# Mutating a minibinder against a Roadblock/LAMTOR2 domain protein

The starting design is an 81-residue helical minibinder, aimed at a Roadblock/LAMTOR2 domain-containing protein from Polyporaceae. Every structure and binding outcome here is computed, and none has been measured.

Target sequence: MLNLANLRTLLSRVLDPPTLHTVALFTPEGELVCCVSEPDKPKDLVRVIVGLSTEIWQETREQGAGRVDSQLGRLLVLPVEGQKKYDDDDPVFLLTLNSETSVPWDELEIKGRKLAEYLEKPAAQLTATSPTLTPPNCTPRGDRGAR

Starting binder: SREAFEAFLRIFDLRRSGDGDYEELKRLMRRIAEEFGGELLEAYERVERDPRNFRKYLRRFLRALASSPEFMKELREYLRQ

A model of the two together, with the target as the first chain:
């Protein structure tokens, strides 16, 4: 059974500070599910990483992976497939590894593909149960005082 | 500046939510392009001339910003506040 804490622990196993410094799991629409990063990275940097990764995936989806060197360093974007009977569906999630360019592509791909495979069963479980993302500061209040 | 970096982040938020309309996304692109000038301003002007390829030009614009050492250095400094 996978919860958020276990998910963060799983992603943390792939980190290799200081060079492989960020791992993020998000939907193809760009909704963050979980991320782990080296403490010295700005927390809001993940917003840029996720946003760019969804753009990279849209250009490289037919190739099965996104591989980009940029001013953010090296970005490997991989699909996380659930247990599906139909192969032409979009992936359930995307996984991005962000590293310095000193990390070889082979190392990134080995680590990323292993993690993506390990996530396939939990991803199927997450999509089978509707995720309940409630706004943290919102409690609906009925106000029917208008006349 | 702050406004340019907030515009950059706002583009991703609008794309994620599906709420972004063409005119709002163009306005955000223009704000960034006016600050950084040069090739970014010319790239924005292509959007005005050829709106049928807006999605393609938006992707190119975002990728160009992410490849810009000047823009990304300043963005990282802004995010560290």
């Amino acid at each position: 059974m996978l919860n958020l804490a276990n998910l963060r622990t799983l992603l943390s196993r792939v980190l290799d500070p200081p060079t492989l410094h960020t791992v993020a799991l998000f939907t193809p629409e760009g909704e963050l599910v979980c991320c782990v990063s080296e403490p010295d990275k700005p927390k809001d940097l993940v917003r840029v990483i996720v946003g760019l990764s969804t753009e990279i995936w849209q250009e490289t989806r037919e190739q099965g992976a996104g591989r980009v060197d940029s001013q953010l360093g090296r970005l490997l974007v991989l699909p996380v497939e659930g247990q599906k009977k139909y192969d032409d569906d979009d992936p359930v999630f995307l996984l991005t590894l962000n590293s310095e360019t000193s990390v070889p592509w082979d190392e990134l791909e080995i680590k990323g593909r292993k993690l993506a495979e390990y996530l396939e069963k939990p991803a199927a479980q997450l999509t089978a149960t509707s995720p309940t993302l409630t706004p943290p500061n919102c409690t609906p209040r009925g106000d029917r005082g208008a006349r | 500046s702050r406004e340019a970096f907030e515009a950059f982040l706002r583009i991703f938020d609008l794309r994620r939510s599906g709420d972004g309309d063409y005119e709002e996304l163009k306005r955000l692109m223009r704000r960034i392009a006016e600050e950084f000038g040069g090739e970014l301003l010319e790239a924005y002007e292509r959007v005005e001339r050829d709106p049928r390829n807006f999605r393609k030009y938006l992707r190119r614009f975002l990728r160009a910003l992410a490849s810009s050492p000047e823009f990304m250095k300043e963005l990282r400094e802004y995010l560290r506040q």

The binder meets the target with helices 1, 4 and 5. On helix 1, F8 and F12 cover a patch formed by target V48, G51 and L52, while D13 and R15 form salt bridges with target R47 and E55. R16 lies against the target loop at G30 and E31.

On helix 4, R59 and R63 pair with target E55 and E59, and A66 makes a backbone hydrogen bond to target Q71. On helix 5, P69, M72 and R76 also meet Q71, and L79 rests on target P42, D44 and L45.

Each variant is built on the best design so far, called the current lead, and compared with it. All mutations are in the binder.

## R15K

The R15K variant's predicted affinity for the target increases. Lysine keeps the salt bridge to target E55 and also packs against that residue, although binder L9 loses its packing on target R47. The slimmer, flexible side chain may fit beside the glutamate more comfortably while supplying the same charge. This variant becomes the current lead.

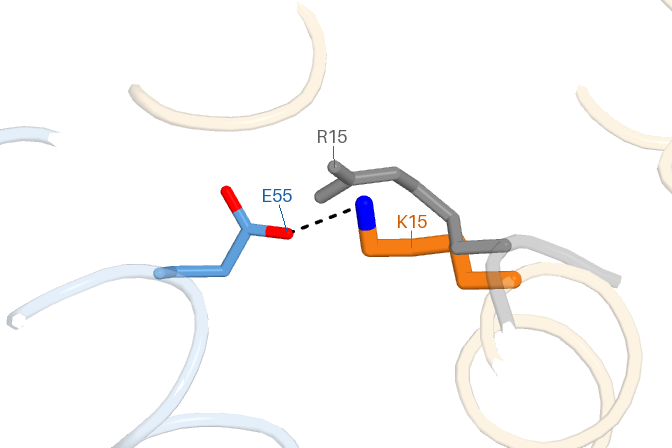
R15K beside target E55, with the old side chain gray, the new one orange and target residues blue. Only one of the repeated predictions is pictured each time, with dashes for its possible hydrogen bonds; the text counts only contacts that most of the models share.

## R16N and S17T

Let's talk about R16N with S17T. The pair is predicted to hurt binding badly, and no reliable pose emerges. On helix 1, R16 rests against target G30 and E31, whereas S17 has no lasting contact. Asparagine may lack the reach and charge to suit this acidic loop, but the two mutations cannot be judged separately.

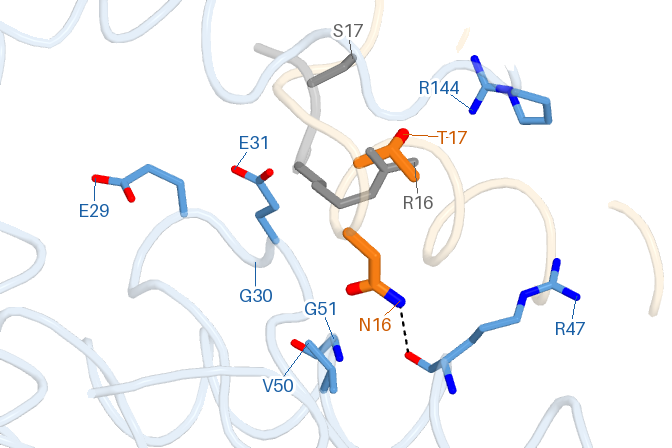
R16N and S17T with nearby target residues, including E29, G30 and E31.

## L9Y and D19E

Given L9Y and D19E, the variant is expected to fall far short of the current lead in binding. L9, on helix 1, only grazes target D44, R47 and V48, and the loop residue D19 has no regular partner. A tyrosine ring could crowd the edge of the interface, though without a dependable model of the complex that remains a guess.

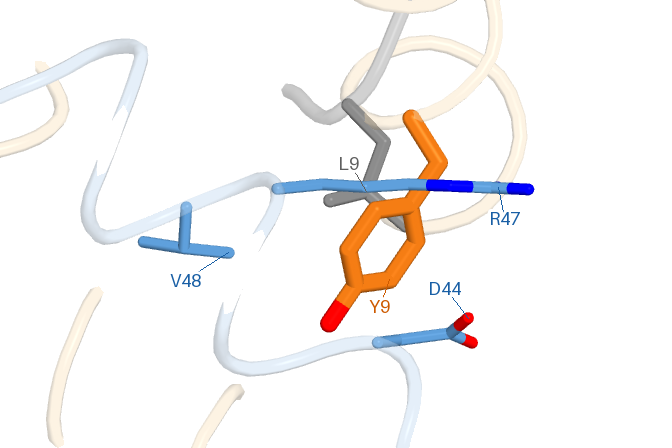
L9Y beside target D44, R47 and V48.

## R16T and S17A

Following R16T and S17A, the binder is predicted to hold the target much less tightly. Its placement becomes uncertain, leaving no new contacts to inspect. Like the earlier pair at these positions, this one gives up the long arginine lying on target G30 and E31. That shared loss is suggestive, but S17 changes both times too.

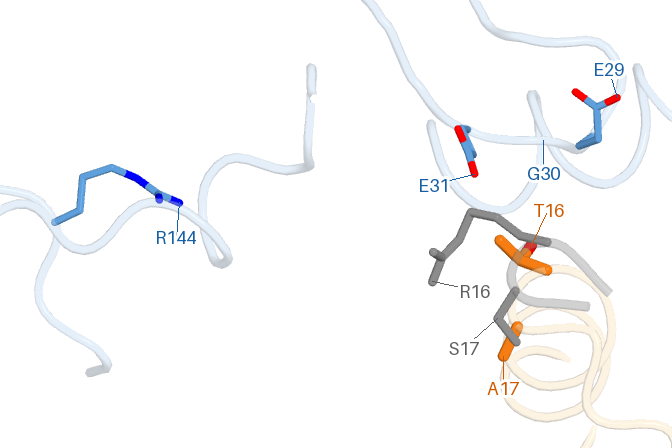
R16T and S17A near target E29, G30, E31 and R144.

## S17P

From what the model says, S17P likely has little effect on binding. Proline packs on target E29, where serine had no stable contact. Binder K15 gains hydrogen bonds to target T54 and the G51 backbone, and binder R55 pairs with target E55, but R16 slips off target G30. The added contacts bring no clear benefit, so the current lead stays.

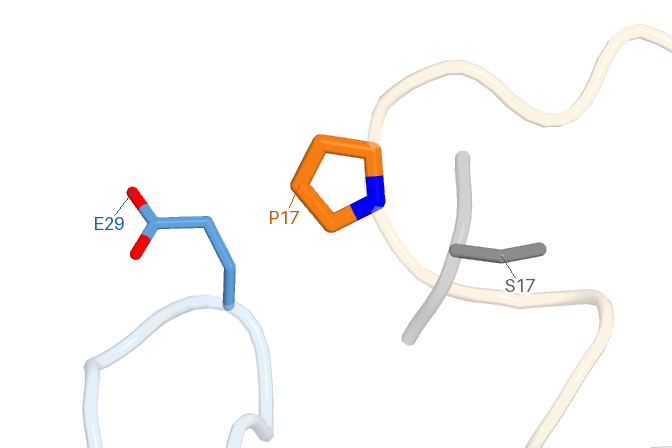
S17P beside target E29, with the old binder laid onto the new pose.

## D19E and L62V

The predicted affinity of the variant with D19E and L62V decreases. D19 makes no consistent target contact, while L62 on helix 4 packs against target E55. Valine is shorter and less favorable in helices, which might loosen this contact. However, the pose is unresolved, and D19E, present in an earlier weaker variant too, could contribute.

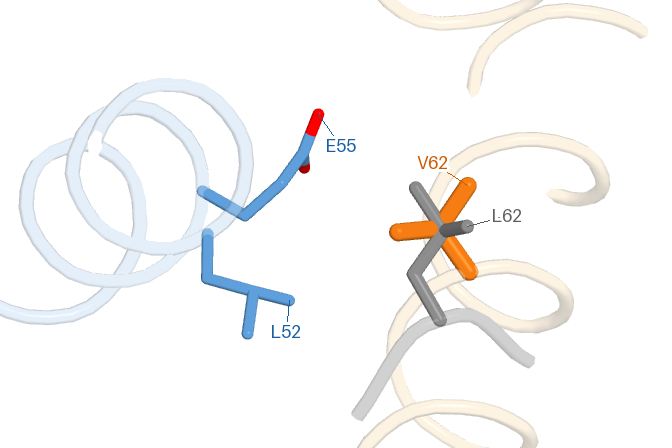
L62V near target L52 and E55.

## F12E

Consider F12E. It is predicted to damage binding severely, and the binder finds no convincing position on the target. The phenylalanine ring covers target V48, G51 and L52, where glycine's lack of a side chain leaves room for a large group. Glutamate probably fails because it removes that cover and brings a charge onto a nonpolar surface.

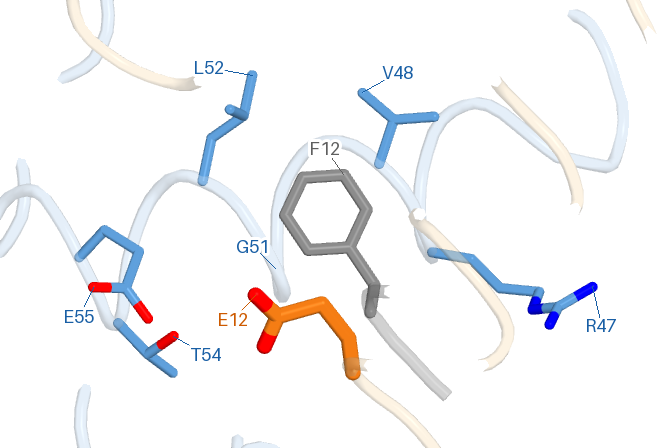
F12E among target residues including V48, G51 and L52.

## F8L and R59K

With F8L and R59K, the variant is expected to bind less well than the current lead. F8 packs on target V48, and binder R59 lies against target E55 and E59, forming a salt bridge with E55. Both swaps keep the general chemistry but alter size and shape. No trustworthy pose shows which matters, yet the arginine-to-lysine swap that helps at position 15 cannot be assumed to help here.

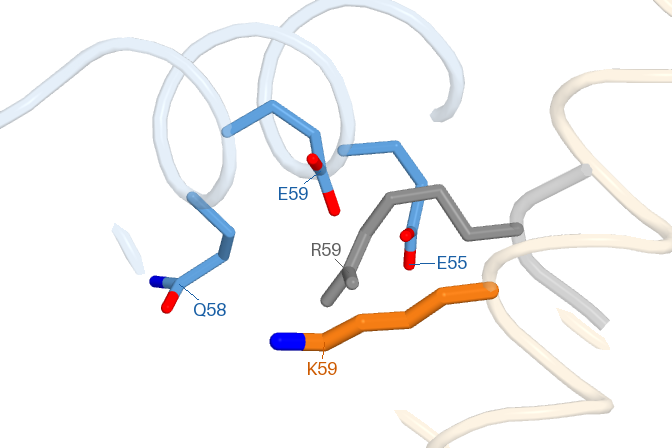
R59K beside target E55, Q58 and E59.

## S17D and L79Y

After S17D and L79Y, the binder is predicted to grip the target far more weakly. S17 has no persistent partner, but L79 on helix 5 sits against target P42, D44 and L45. Tyrosine may be too bulky there, or aspartate may be unwelcome near the acidic loop. The complex is too uncertain to tell.

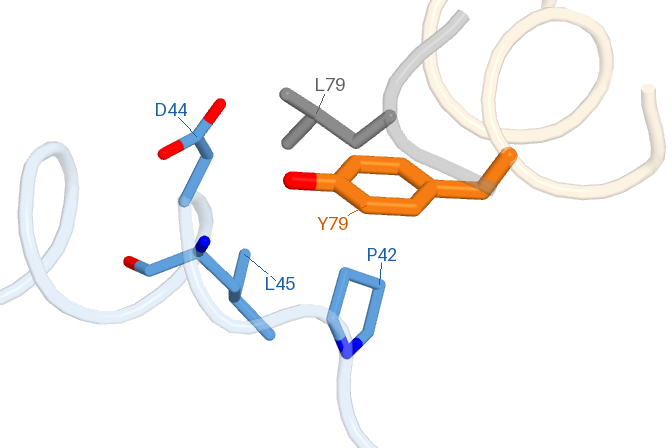
L79Y near target P42, D44 and L45, with the variant laid onto the earlier design's pose.

## R63A and S68Y

According to the model, R63A with S68Y likely diminishes binding greatly, leaving no well-defined pose. R63 packs on target I56 and V68 and forms a salt bridge with target E59, roles that alanine is too small to fill. That loss is a plausible cause, although tyrosine also adds bulk in a binder loop where S68 only brushes target Q71.

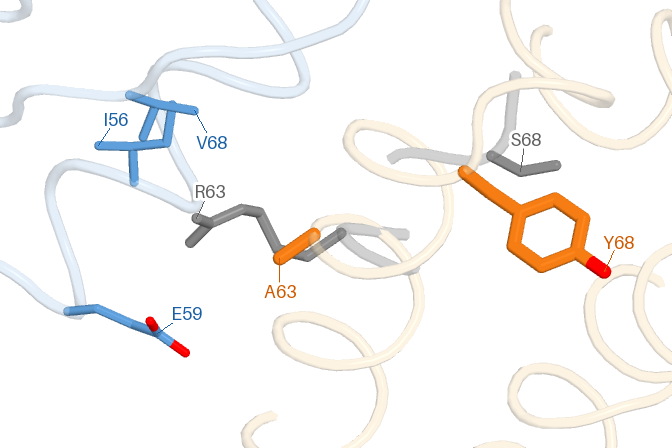
R63A and S68Y, with target I56, E59 and V68.

## F12L

The F12L variant's computed affinity for the target drops. Leucine still packs on target G51 but loses V48 and L52. Helix 4 suffers too: R63 leaves target I56, and A66 loses both its packing on L52 and its hydrogen bond to Q71. New contacts from binder K15 to target T54 and binder R76 to target L72 do not compensate. Leucine is less damaging than glutamate, suggesting that position 12 needs both hydrophobicity and the breadth of a ring.

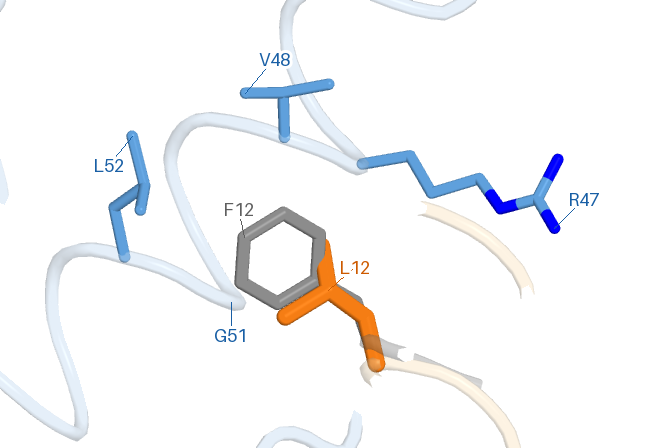
F12L beside target R47, V48, G51 and L52.

## R76M

Now take R76M. It is predicted to help binding greatly. On helix 5, arginine's hydrogen bond to the target Q71 backbone gives way to methionine packing on target P42 and L45. Binder L9 also regains target R47, while F12 loses its packing on V48. Covering nonpolar surface is probably worth more here than a hydrogen bond that water can replace. This variant, carrying R15K and R76M, becomes the current lead.

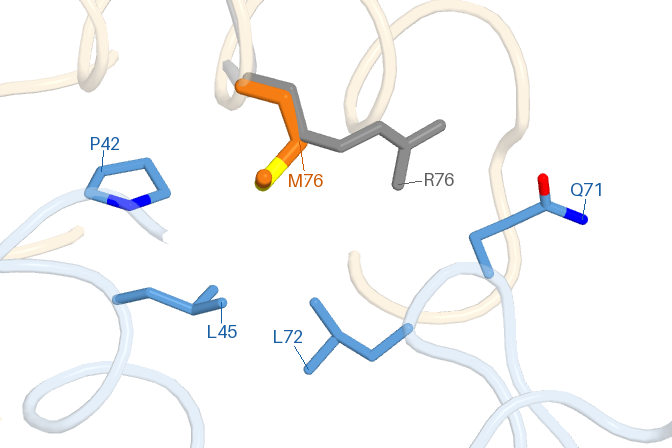
R76M with target P42, L45, Q71 and L72.

## L79M

Given L79M, the variant is expected to trail the current lead in binding. Methionine touches the same target residues as leucine: P42, D44 and L45. Elsewhere, binder F12 recovers target V48 and L62 loses target E55. These contacts do not clearly explain the decline, though branched leucine may fit more snugly and lose less freedom on binding.

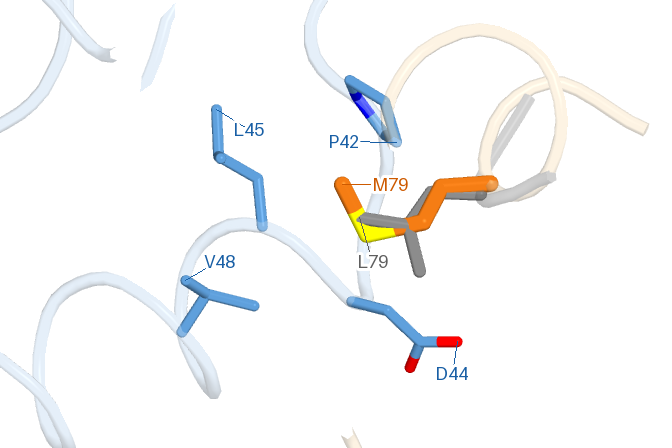
L79M beside target P42, D44, L45 and V48.

## K15Y and L75V

Following K15Y and L75V, predicted binding is much weaker, and no credible pose is found. Tyrosine cannot reproduce the salt bridge from K15 to target E55, and valine shortens a helix 5 side chain that packs on target V48. Either change, or both, could be responsible.

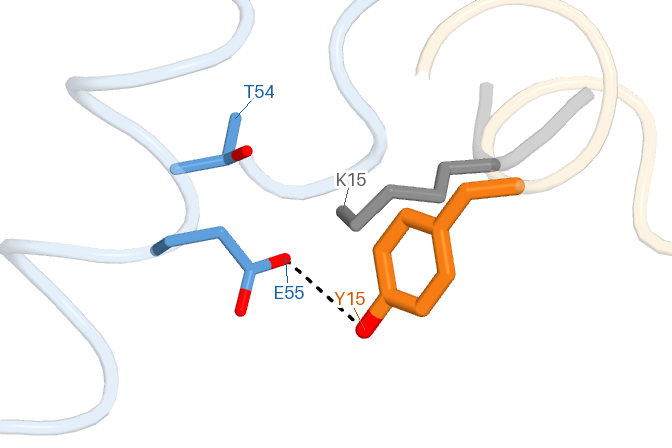
K15Y near target T54 and E55.

## S17Q

The model suggests that S17Q leaves binding about the same. Serine only skims target R144 in the current lead, and glutamine finds no lasting partner, although binder F12 regains target V48. As with proline, the result suggests that position 17 is tolerant. The current lead is retained.

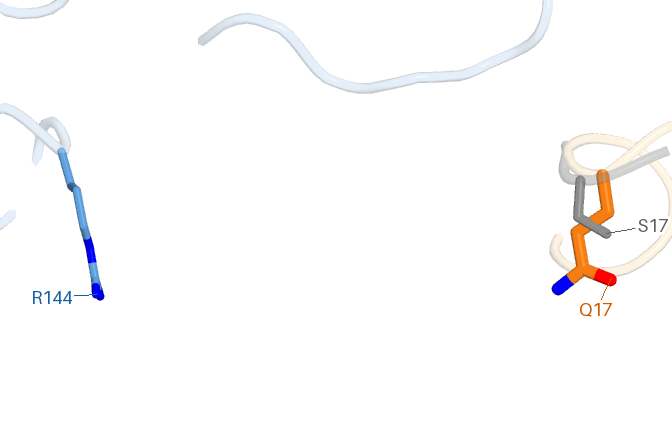
S17Q with target R144.

## R16Y

The R16Y variant's modelled affinity for the target falls sharply. Arginine packs on target G30 and E31, forms a salt bridge with E31, and makes a backbone hydrogen bond with target R144. Tyrosine trades all this for a hydrogen bond to target E55. Binder K15 and R63 also lose packing on target E55 and I56, respectively, though F12 regains V48. This single mutation supports what the earlier pairs suggest: the acidic loop seems to need a long, positive side chain.

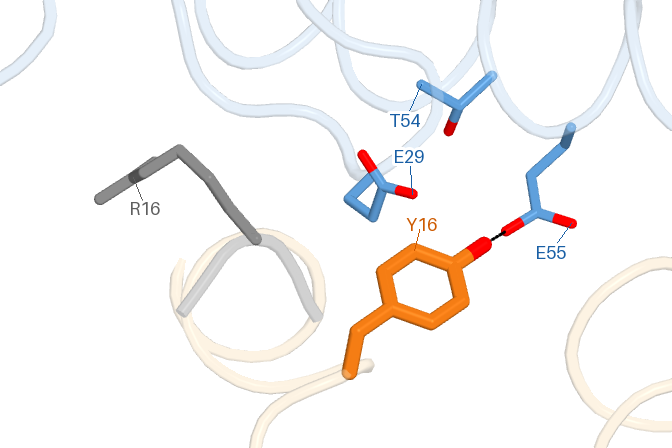
R16Y with target E29, T54 and E55, the old binder laid onto the new pose.

## R59Q

Let's look at R59Q. It is predicted to hurt binding. Glutamine hydrogen-bonds to target E55, including its backbone, but gives up arginine's salt bridge and its packing on target E55 and E59. Further along helix 4, R63 loses target I56 and A66 loses its hydrogen bond to target Q71. Neutral hydrogen bonds appear to be a poor substitute for arginine's charge and reach.

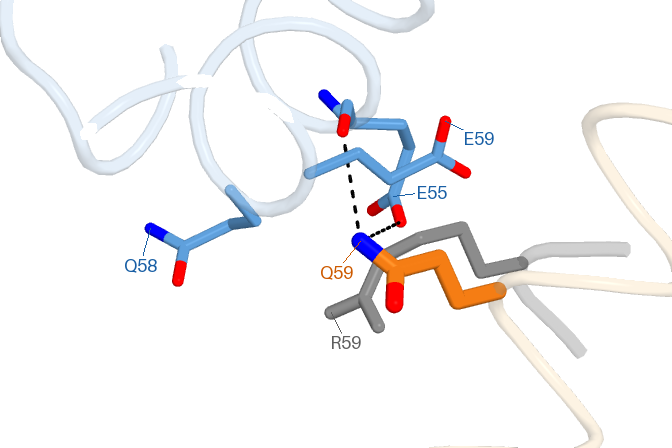
R59Q beside target E55, Q58 and E59.

## S17D and P69K

Given S17D and P69K, the variant is expected to surpass the current lead in binding. On helix 5, K69 packs on target Q71 just as proline does, and binder R63 gains packing on target V68. D17 sits near target E31, a like charge that would normally be unfavorable. The contacts offer no clear explanation, and neither mutation can be credited alone. Both are carried forward. Since S17D is tolerated here, L79Y becomes the likelier cause of the earlier pair's decline.

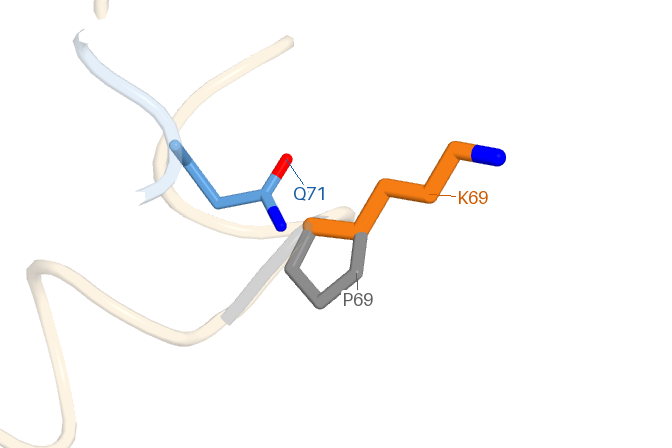
P69K beside target Q71.

## The final design and what the target wants

The best design carries R15K, S17D, P69K and R76M. Its modelled interface is well defined, and it is predicted to bind far better than the starting design.

Final binder: SREAFEAFLRIFDLKRDGDGDYEELKRLMRRIAEEFGGELLEAYERVERDPRNFRKYLRRFLRALASSKEFMKELMEYLRQ

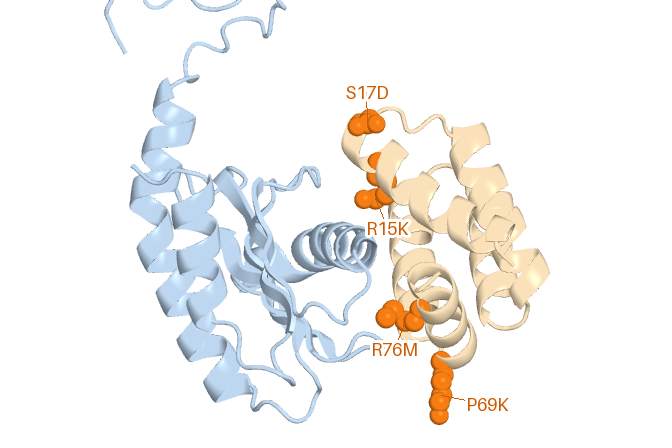
The final complex, with the target pale blue, the binder pale orange and side chains that differ from the start as orange spheres.

The predictions favor hydrophobic side chains of the right shape over the target's nonpolar surface. Binder position 12 prefers phenylalanine against target G51 and L52, while methionine at 76 and leucine at 79 suit target P42 and L45. Binder F8 and L75 cover target V48 and L62 packs on target E55, though these positions are changed only in pairs.

Around the target's glutamates, the predictions favor long, positive side chains: lysine at binder position 15 and arginine at 59 for E55, and arginine at 16 for the loop around E31. Binder R63, facing target E59, probably belongs with them. Position 17 accepts varied side chains, and lysine at 69 is favored in combination with D17.

The changes to avoid, on these predictions, are shrinking or charging F12, neutralizing R16 or R59, and replacing L79 with methionine or, probably, tyrosine.